Client: What surface does the binder cover? The target is dihydroneopterin triphosphate 2'-epimerase from an unclassified Candidatus Omnitrophota bacterium.

Target sequence: MTTITIKNLKVKTIIGTNSYERKNKQEIIINIDFTYDDSIASTSDNLKDAVNYKEIENTVKAFCENSQFYLLERLSTSLIDLIMENRVIIETAVQIEKPNALSHSDSVSITKTRKRA

Starting minibinder: MSAEERVAEAKRVIKKLKKYYSEKVIKNFEKRLRKIEKAIKKGDSASYEWSIRIFLKYLKILLEDAENQ

Folding the sequences together gives this model.
Amino acid sequence: MTTITIKNLKVKTIIGTNSYERKNKQEIIINIDFTYDDSIASTSDNLKDAVNYKEIENTVKAFCENSQFYLLERLSTSLIDLIMENRVIIETAVQIEKPNALSHSDSVSITKTRKRA
Amino acid sequence: MSAEERVAEAKRVIKKLKKYYSEKVIKNFEKRLRKIEKAIKKGDSASYEWSIRIFLKYLKILLEDAENQ
């Protein structure tokens, strides 16, 4: 089993409920951990036997750039649904951070984890 | 559902998305789908099976979100 981390993926999206947020994209920071069985890829040294983390990054970035969700809960659920369509992935954790969402804190973030049943 | 059937469904979903997204965004979706179609034509089953499943899911989530707004 191996876990790949895509760390601090920065993307601009429409997220939040207030009027400014509906009209202006804001930068969010996304961290993704996904776990898969690498028993073949770790032995074969063949790219086709591994998860394509570049495609995951590109897909997540494009999805967020084209989305306009109100809630971090909805966005995080959608990202996990999307990533878990890759059936070799057995577990995914997604953290989404809004760095400027709070007046007295550095950021707010949501973390969502799903394991394949 | 076959990869060809998923491509056909993706085309139908993109057509519905035209109500909610700019021509530029729609052209980008169509460009991604054409890349997947080329991979299917080459017979690279491992590559296109994953790509078409994820892309169709992505399009369906966007459509569901747009229709519920």

Consultant: It lies mainly across two helical stretches of the target, E55 to N66 and R74 to E85, and the loops beside them. Target F63 and L82 offer hydrophobic surface among polar and charged neighbours, and the binder's third helix supplies most of the contacts. All structures and outcomes here are computer predictions, not measurements.

Client: How does the binder fare with I61R/E64Q?

Consultant: It scores below the starting design. Binder I61 rests on target F63 and S78, and binder E64 forms a salt bridge with target R74. The mutant has no reliable pose. Adding charge at a hydrophobic contact and neutralizing the bridge could each be costly.

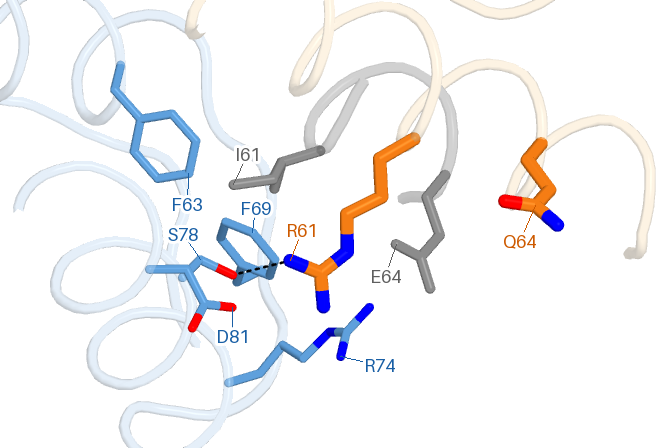
Binder mutations I61R/E64Q near target F63, R74 and S78, with old side chains gray, new ones orange and target residues blue. Here and below, any dashes link polar atoms that lie close in one sampled model; the description keeps to bonds found in a majority of the models.

Client: What about V25L/R53K?

Consultant: Predicted binding is reduced. Binder V25 only grazes target N66, while binder R53 pairs with target E85 and lies near the like-charged R87. Lysine keeps the charge, but the model cannot place this design with confidence, so the cause is unclear.

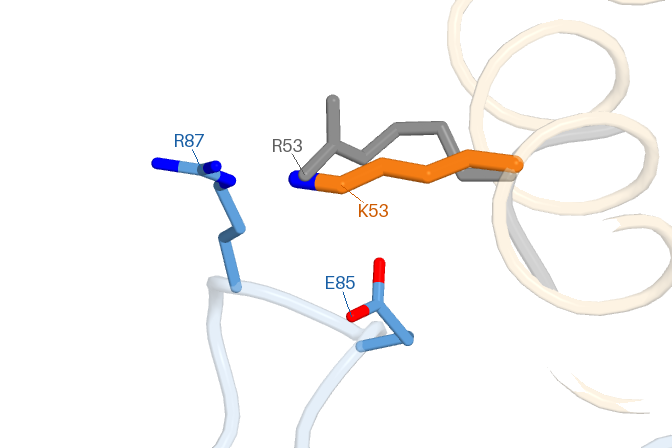
R53K, overlaid on the earlier pose, beside target E85 and R87.

Client: And Y21F?

Consultant: Predicted binding is essentially unchanged, so the starting design remains the running best. The binder's loop loses a hydrogen bond to the backbone of target N66, but the ring still leans on that residue. Binder D65 also gains a bond to the backbone of target Q68. The hydroxyl seems dispensable.

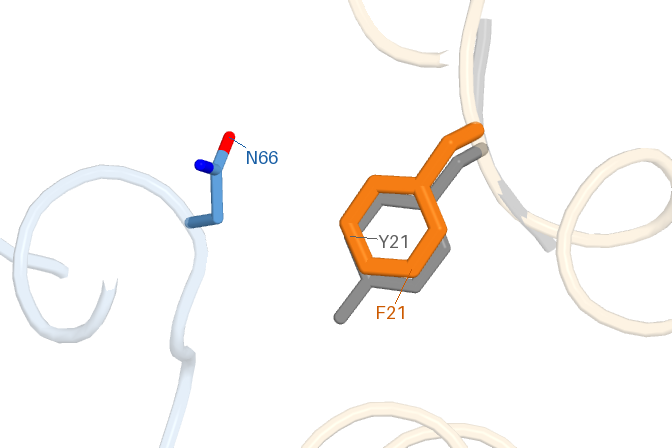
Y21F beside target N66.

Client: What does D65K do?

Consultant: It is predicted to destabilize the complex. Binder D65 sits against target F69, and with lysine no dependable pose emerges. A longer, positive side chain may suit this target loop poorly.

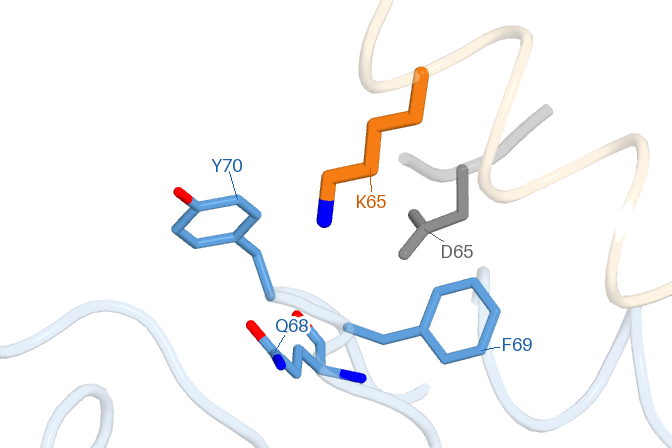
D65K near target Q68, F69 and Y70.

Client: How about I61Y?

Consultant: This design scores below the running best, and its placement is uncertain. The space that isoleucine fills against target F63 and S78 may be too tight for tyrosine, which would also fit the result with arginine.

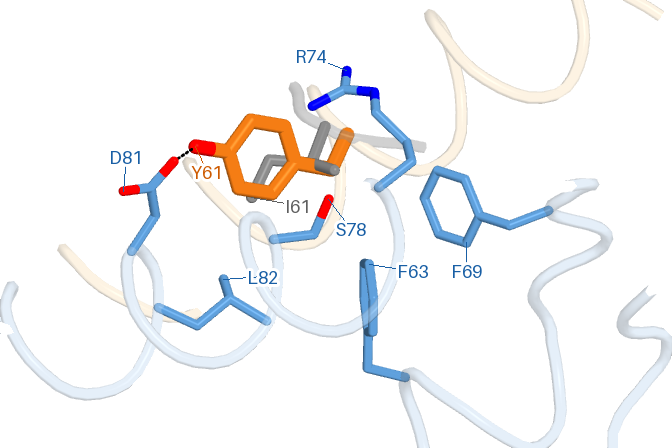
I61Y among target F63, S78 and L82.

Client: What happens with I54P/Q69E?

Consultant: Predicted binding is reduced, with no trustworthy pose. Binder I54 contacts target T59 and E85 from within the third helix, while binder Q69, at the chain's end, just brushes target Q68 and Y70. Proline disrupts helices, making it the likelier cause, though the pair leaves that open.

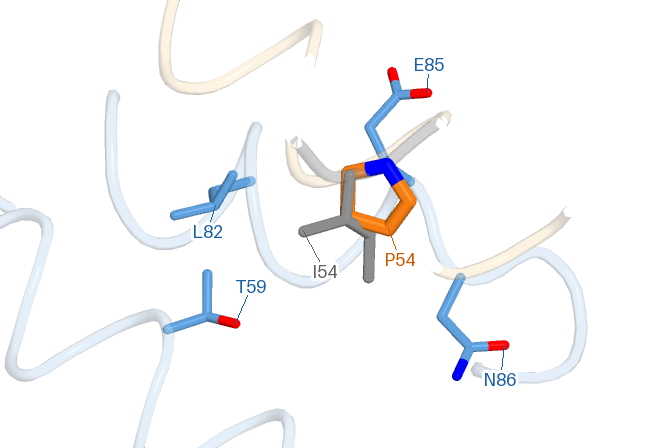
I54P, overlaid on the earlier pose, near target T59, L82 and E85.

Client: And R53K/I54P?

Consultant: The pair is predicted to destabilize the complex, and the binder's position is unresolved. Both original residues touch target E85, so a distorted helix could disturb packing and a salt bridge together. Neither mutation appears alone, so their shares are unknown.

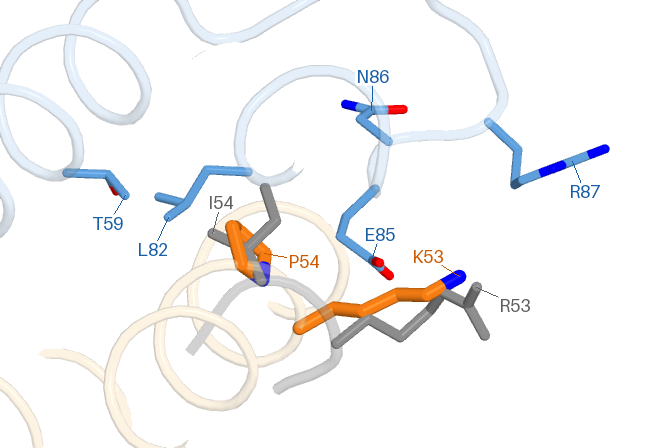
R53K/I54P near target T59, E85 and R87.

Client: What of F29L?

Consultant: It scores below the running best. Binder F29, in the second helix, makes only glancing contact with target N66, which hardly explains why the pose becomes uncertain. The ring may help support the binder's own fold.

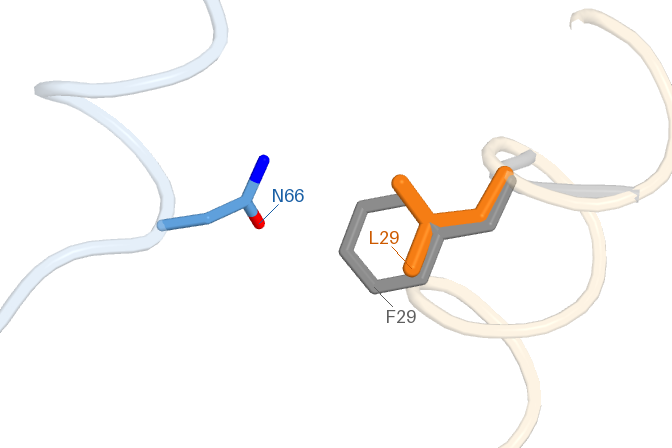
F29L, overlaid on the earlier pose, beside target N66.

Client: How does R32V/L62Q compare?

Consultant: Predicted binding is reduced, and no convincing arrangement emerges. Binder R32 lightly touches target T59, and binder L62 nestles against target F63 and N66. A polar amide may cover F63 poorly, although valine also removes arginine's reach and charge.

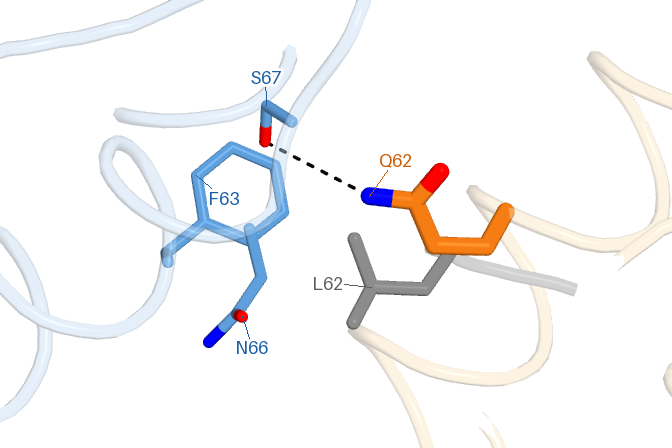
L62Q near target F63, N66 and S67.

Client: And F29Y/E64L?

Consultant: This design scores below the running best, without a reliable pose. It adds a hydroxyl to the binder ring near target N66 and removes the acid that pairs with target R74. Either could matter.

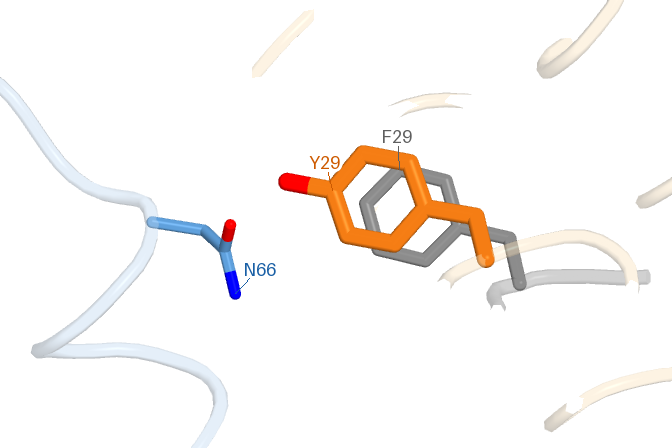
F29Y beside target N66.

Client: What does I54M give?

Consultant: Predicted binding is greatly improved, and this becomes the running best. Where isoleucine touches target T59 and E85, methionine keeps T59 and reaches E55, I56 and L82. Its longer, flexible, unbranched side chain probably fits the hydrophobic space between the target helices better.

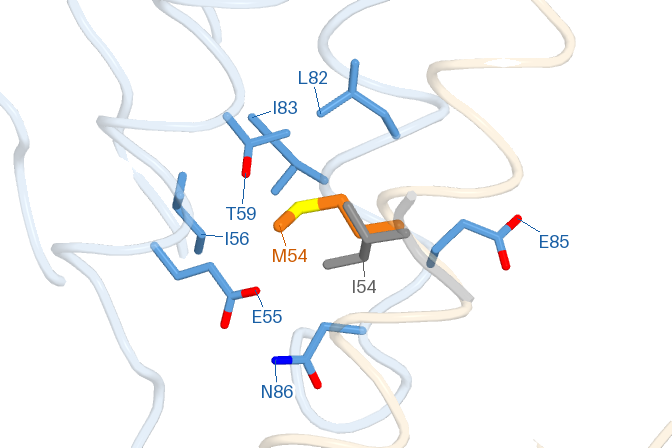
I54M among target E55, I56, T59 and L82.

Client: With that in place, what about K57N/D65W?

Consultant: It scores far below the running best. Binder K57 lies along target D81, L82 and E85, forming a salt bridge with E85, and binder D65 meets target F69. The mutant cannot be placed reliably. Asparagine lacks lysine's length and charge, and tryptophan may crowd the target loop.

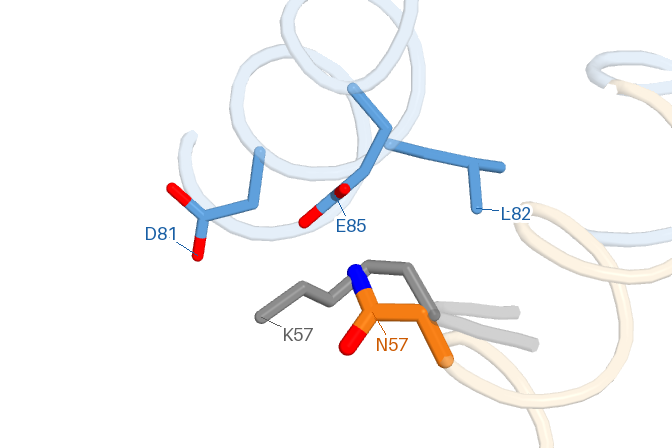
K57N near target D81, L82 and E85.

Client: And A46Q?

Consultant: Predicted binding is about the same, and the mutation is not kept. Neither side chain makes lasting contact with the target from this spot early in the binder's third helix, which probably explains the tolerance.

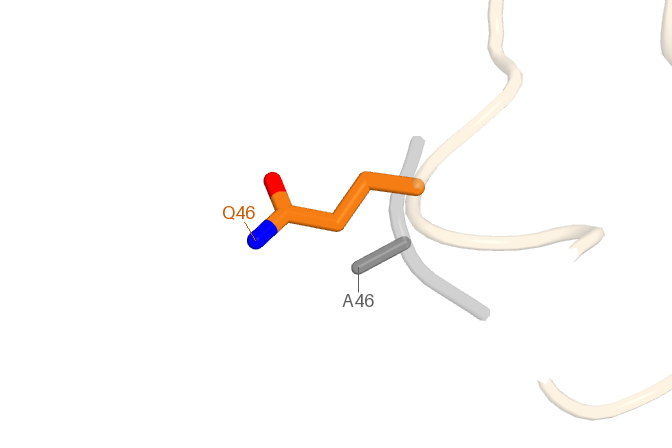
A46Q, with no target residue close enough to draw.

Client: How does S45A/W50L fare?

Consultant: It is predicted to destabilize the complex considerably. Binder position 45 stays clear of the target either way. Binder L50 touches target N86 as W50 does, but binder M54 loses contact with target E55. The broad indole may brace this region, though the contacts explain little and S45A could affect the helix itself.

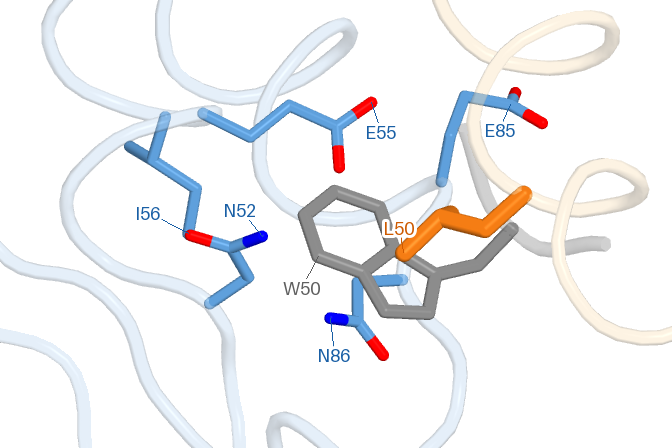
W50L near target E55, I56 and N86.

Client: What about F29I/E64V?

Consultant: Predicted binding is sharply reduced, and the pose is uncertain. The binder loses its ring near target N66 and its salt bridge to target R74. Both replacements are also beta-branched, which helices tend to disfavor.

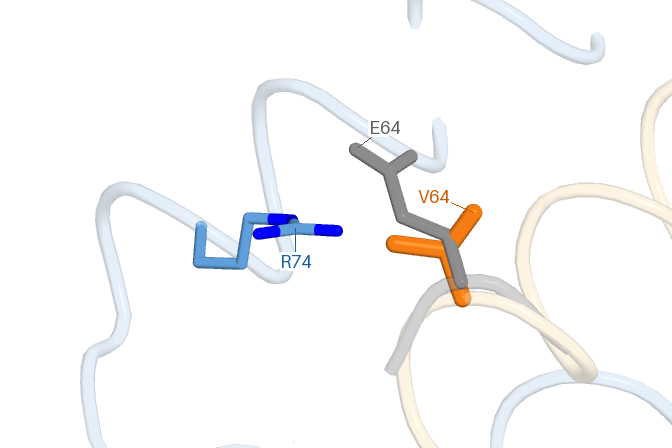
E64V beside target R74.

Client: And S47Q/D65N?

Consultant: This design scores above the running best and replaces it. Binder Q47 skims target L47, K48, A50 and N52, where serine has no stable contact. Binder N65 keeps aspartate's contact with target F69, adds one with Q68 and hydrogen bonds to Q68's backbone. Binder Q69 also gains bonds to target R22 and that backbone. A small neutral amide plausibly suits this loop, but Q47 may share the credit.

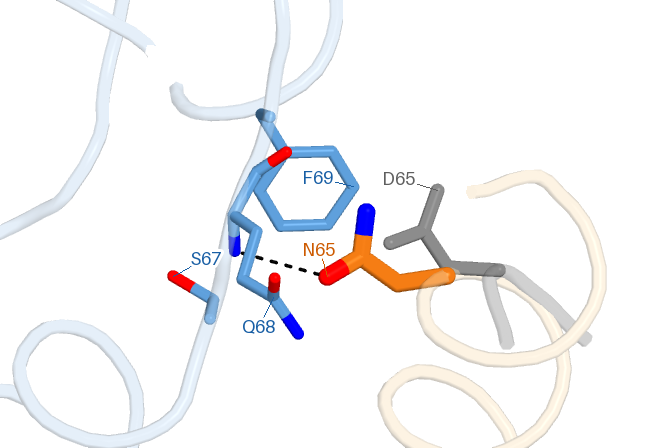
D65N beside target S67, Q68 and F69.

Client: What does Y21T do from there?

Consultant: It scores far below the running best. Threonine loses both the packing and the backbone hydrogen bond at target N66, despite a new bond between binder N65 and target Q68. Since phenylalanine is tolerated, the ring appears to be what matters.

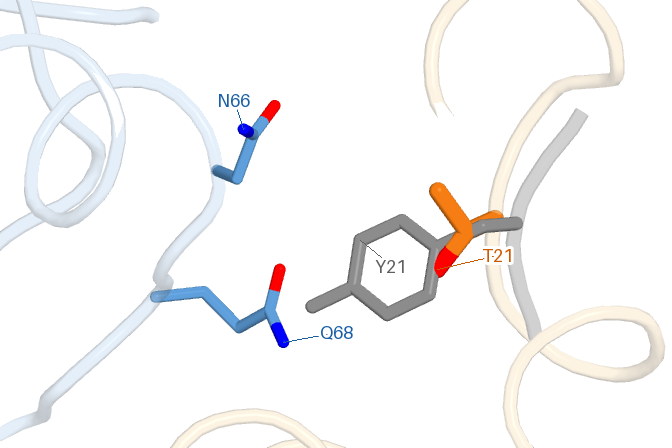
Y21T near target N66 and Q68.

Client: How about Y58F/Q69N?

Consultant: The pair is predicted to stabilize the complex, and both mutations join the running best. Binder F58 gives up tyrosine's hydrogen bond to target N66 but stays against T59, A62 and F63. Binder N69 still bonds to target R22, trades the bond to Q68's backbone for one to Y70, and lies against both Q68 and Y70. The gain could come from a less polar ring on hydrophobic surface, a better-seated tail, or both.

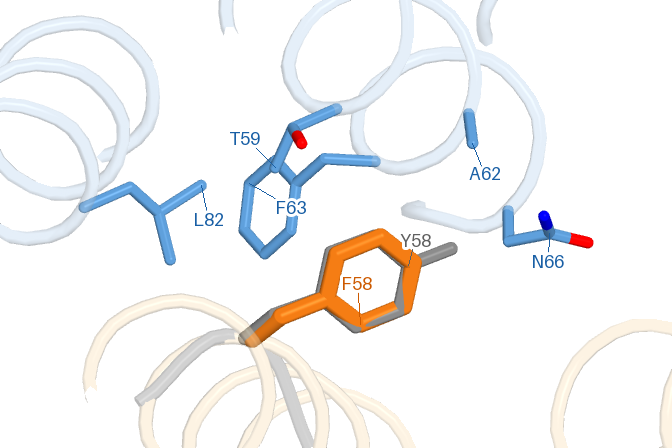
Y58F among target T59, A62, F63 and N66.

Client: And M54K/I61L?

Consultant: Predicted binding is greatly reduced. Binder K54 forms a salt bridge with target E55 but abandons T59 and L82, while binder L61 keeps target F63 and L82 but loses S78. Binder R32 and S51 lose their hydrogen bonds to target T59 and E55, respectively. New contacts, from binder F58 to target L82 and binder N65 to target Q68, do not compensate. Losing methionine's packing is a plausible cause, though leucine may contribute.

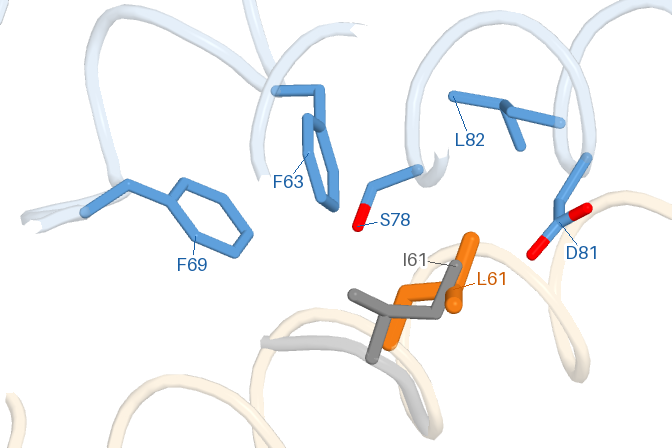
I61L near target F63, S78 and L82.

Client: Which design is best overall?

Consultant: The one carrying S47Q/I54M/Y58F/D65N/Q69N. It scores far above the start, and its modelled interface is confident.

Final sequence: MSAEERVAEAKRVIKKLKKYYSEKVIKNFEKRLRKIEKAIKKGDSAQYEWSIRMFLKFLKILLENAENN

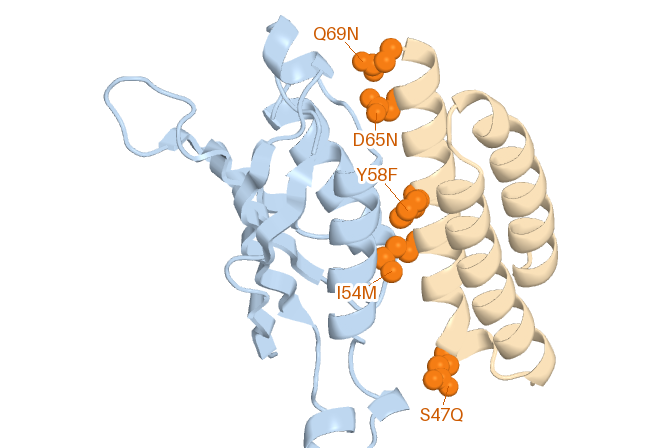
The final complex, with the target pale blue, the binder pale orange and side chains that differ from the start as orange spheres.

Client: So what does this target want from a binder?

Consultant: The predictions favor a hydrophobic stripe on the binder's third helix, with M54, F58, I61 and L62 covering target T59, A62, F63 and L82. Methionine at 54 has the clearest support, since it brings a large predicted gain alone. They also favor an aromatic ring at binder 21 against target N66, and keeping binder F29 nearby.

Around that core, the best design pairs binder K57 with target E85 and binder E64 with target R74, sets binder W50 against target N86 and V88, and hydrogen bonds binder R32 and S51 to target T59 and E55. Small amides at binder 65 and 69 meet the target's Q68 to Y70 loop. The evidence for these comes from paired mutations or contacts alone, so it is less certain.

The predictions argue against proline in the contact helix, charge in the hydrophobic stripe, tyrosine at binder 61, lysine at binder 65 and losing the ring at binder 21.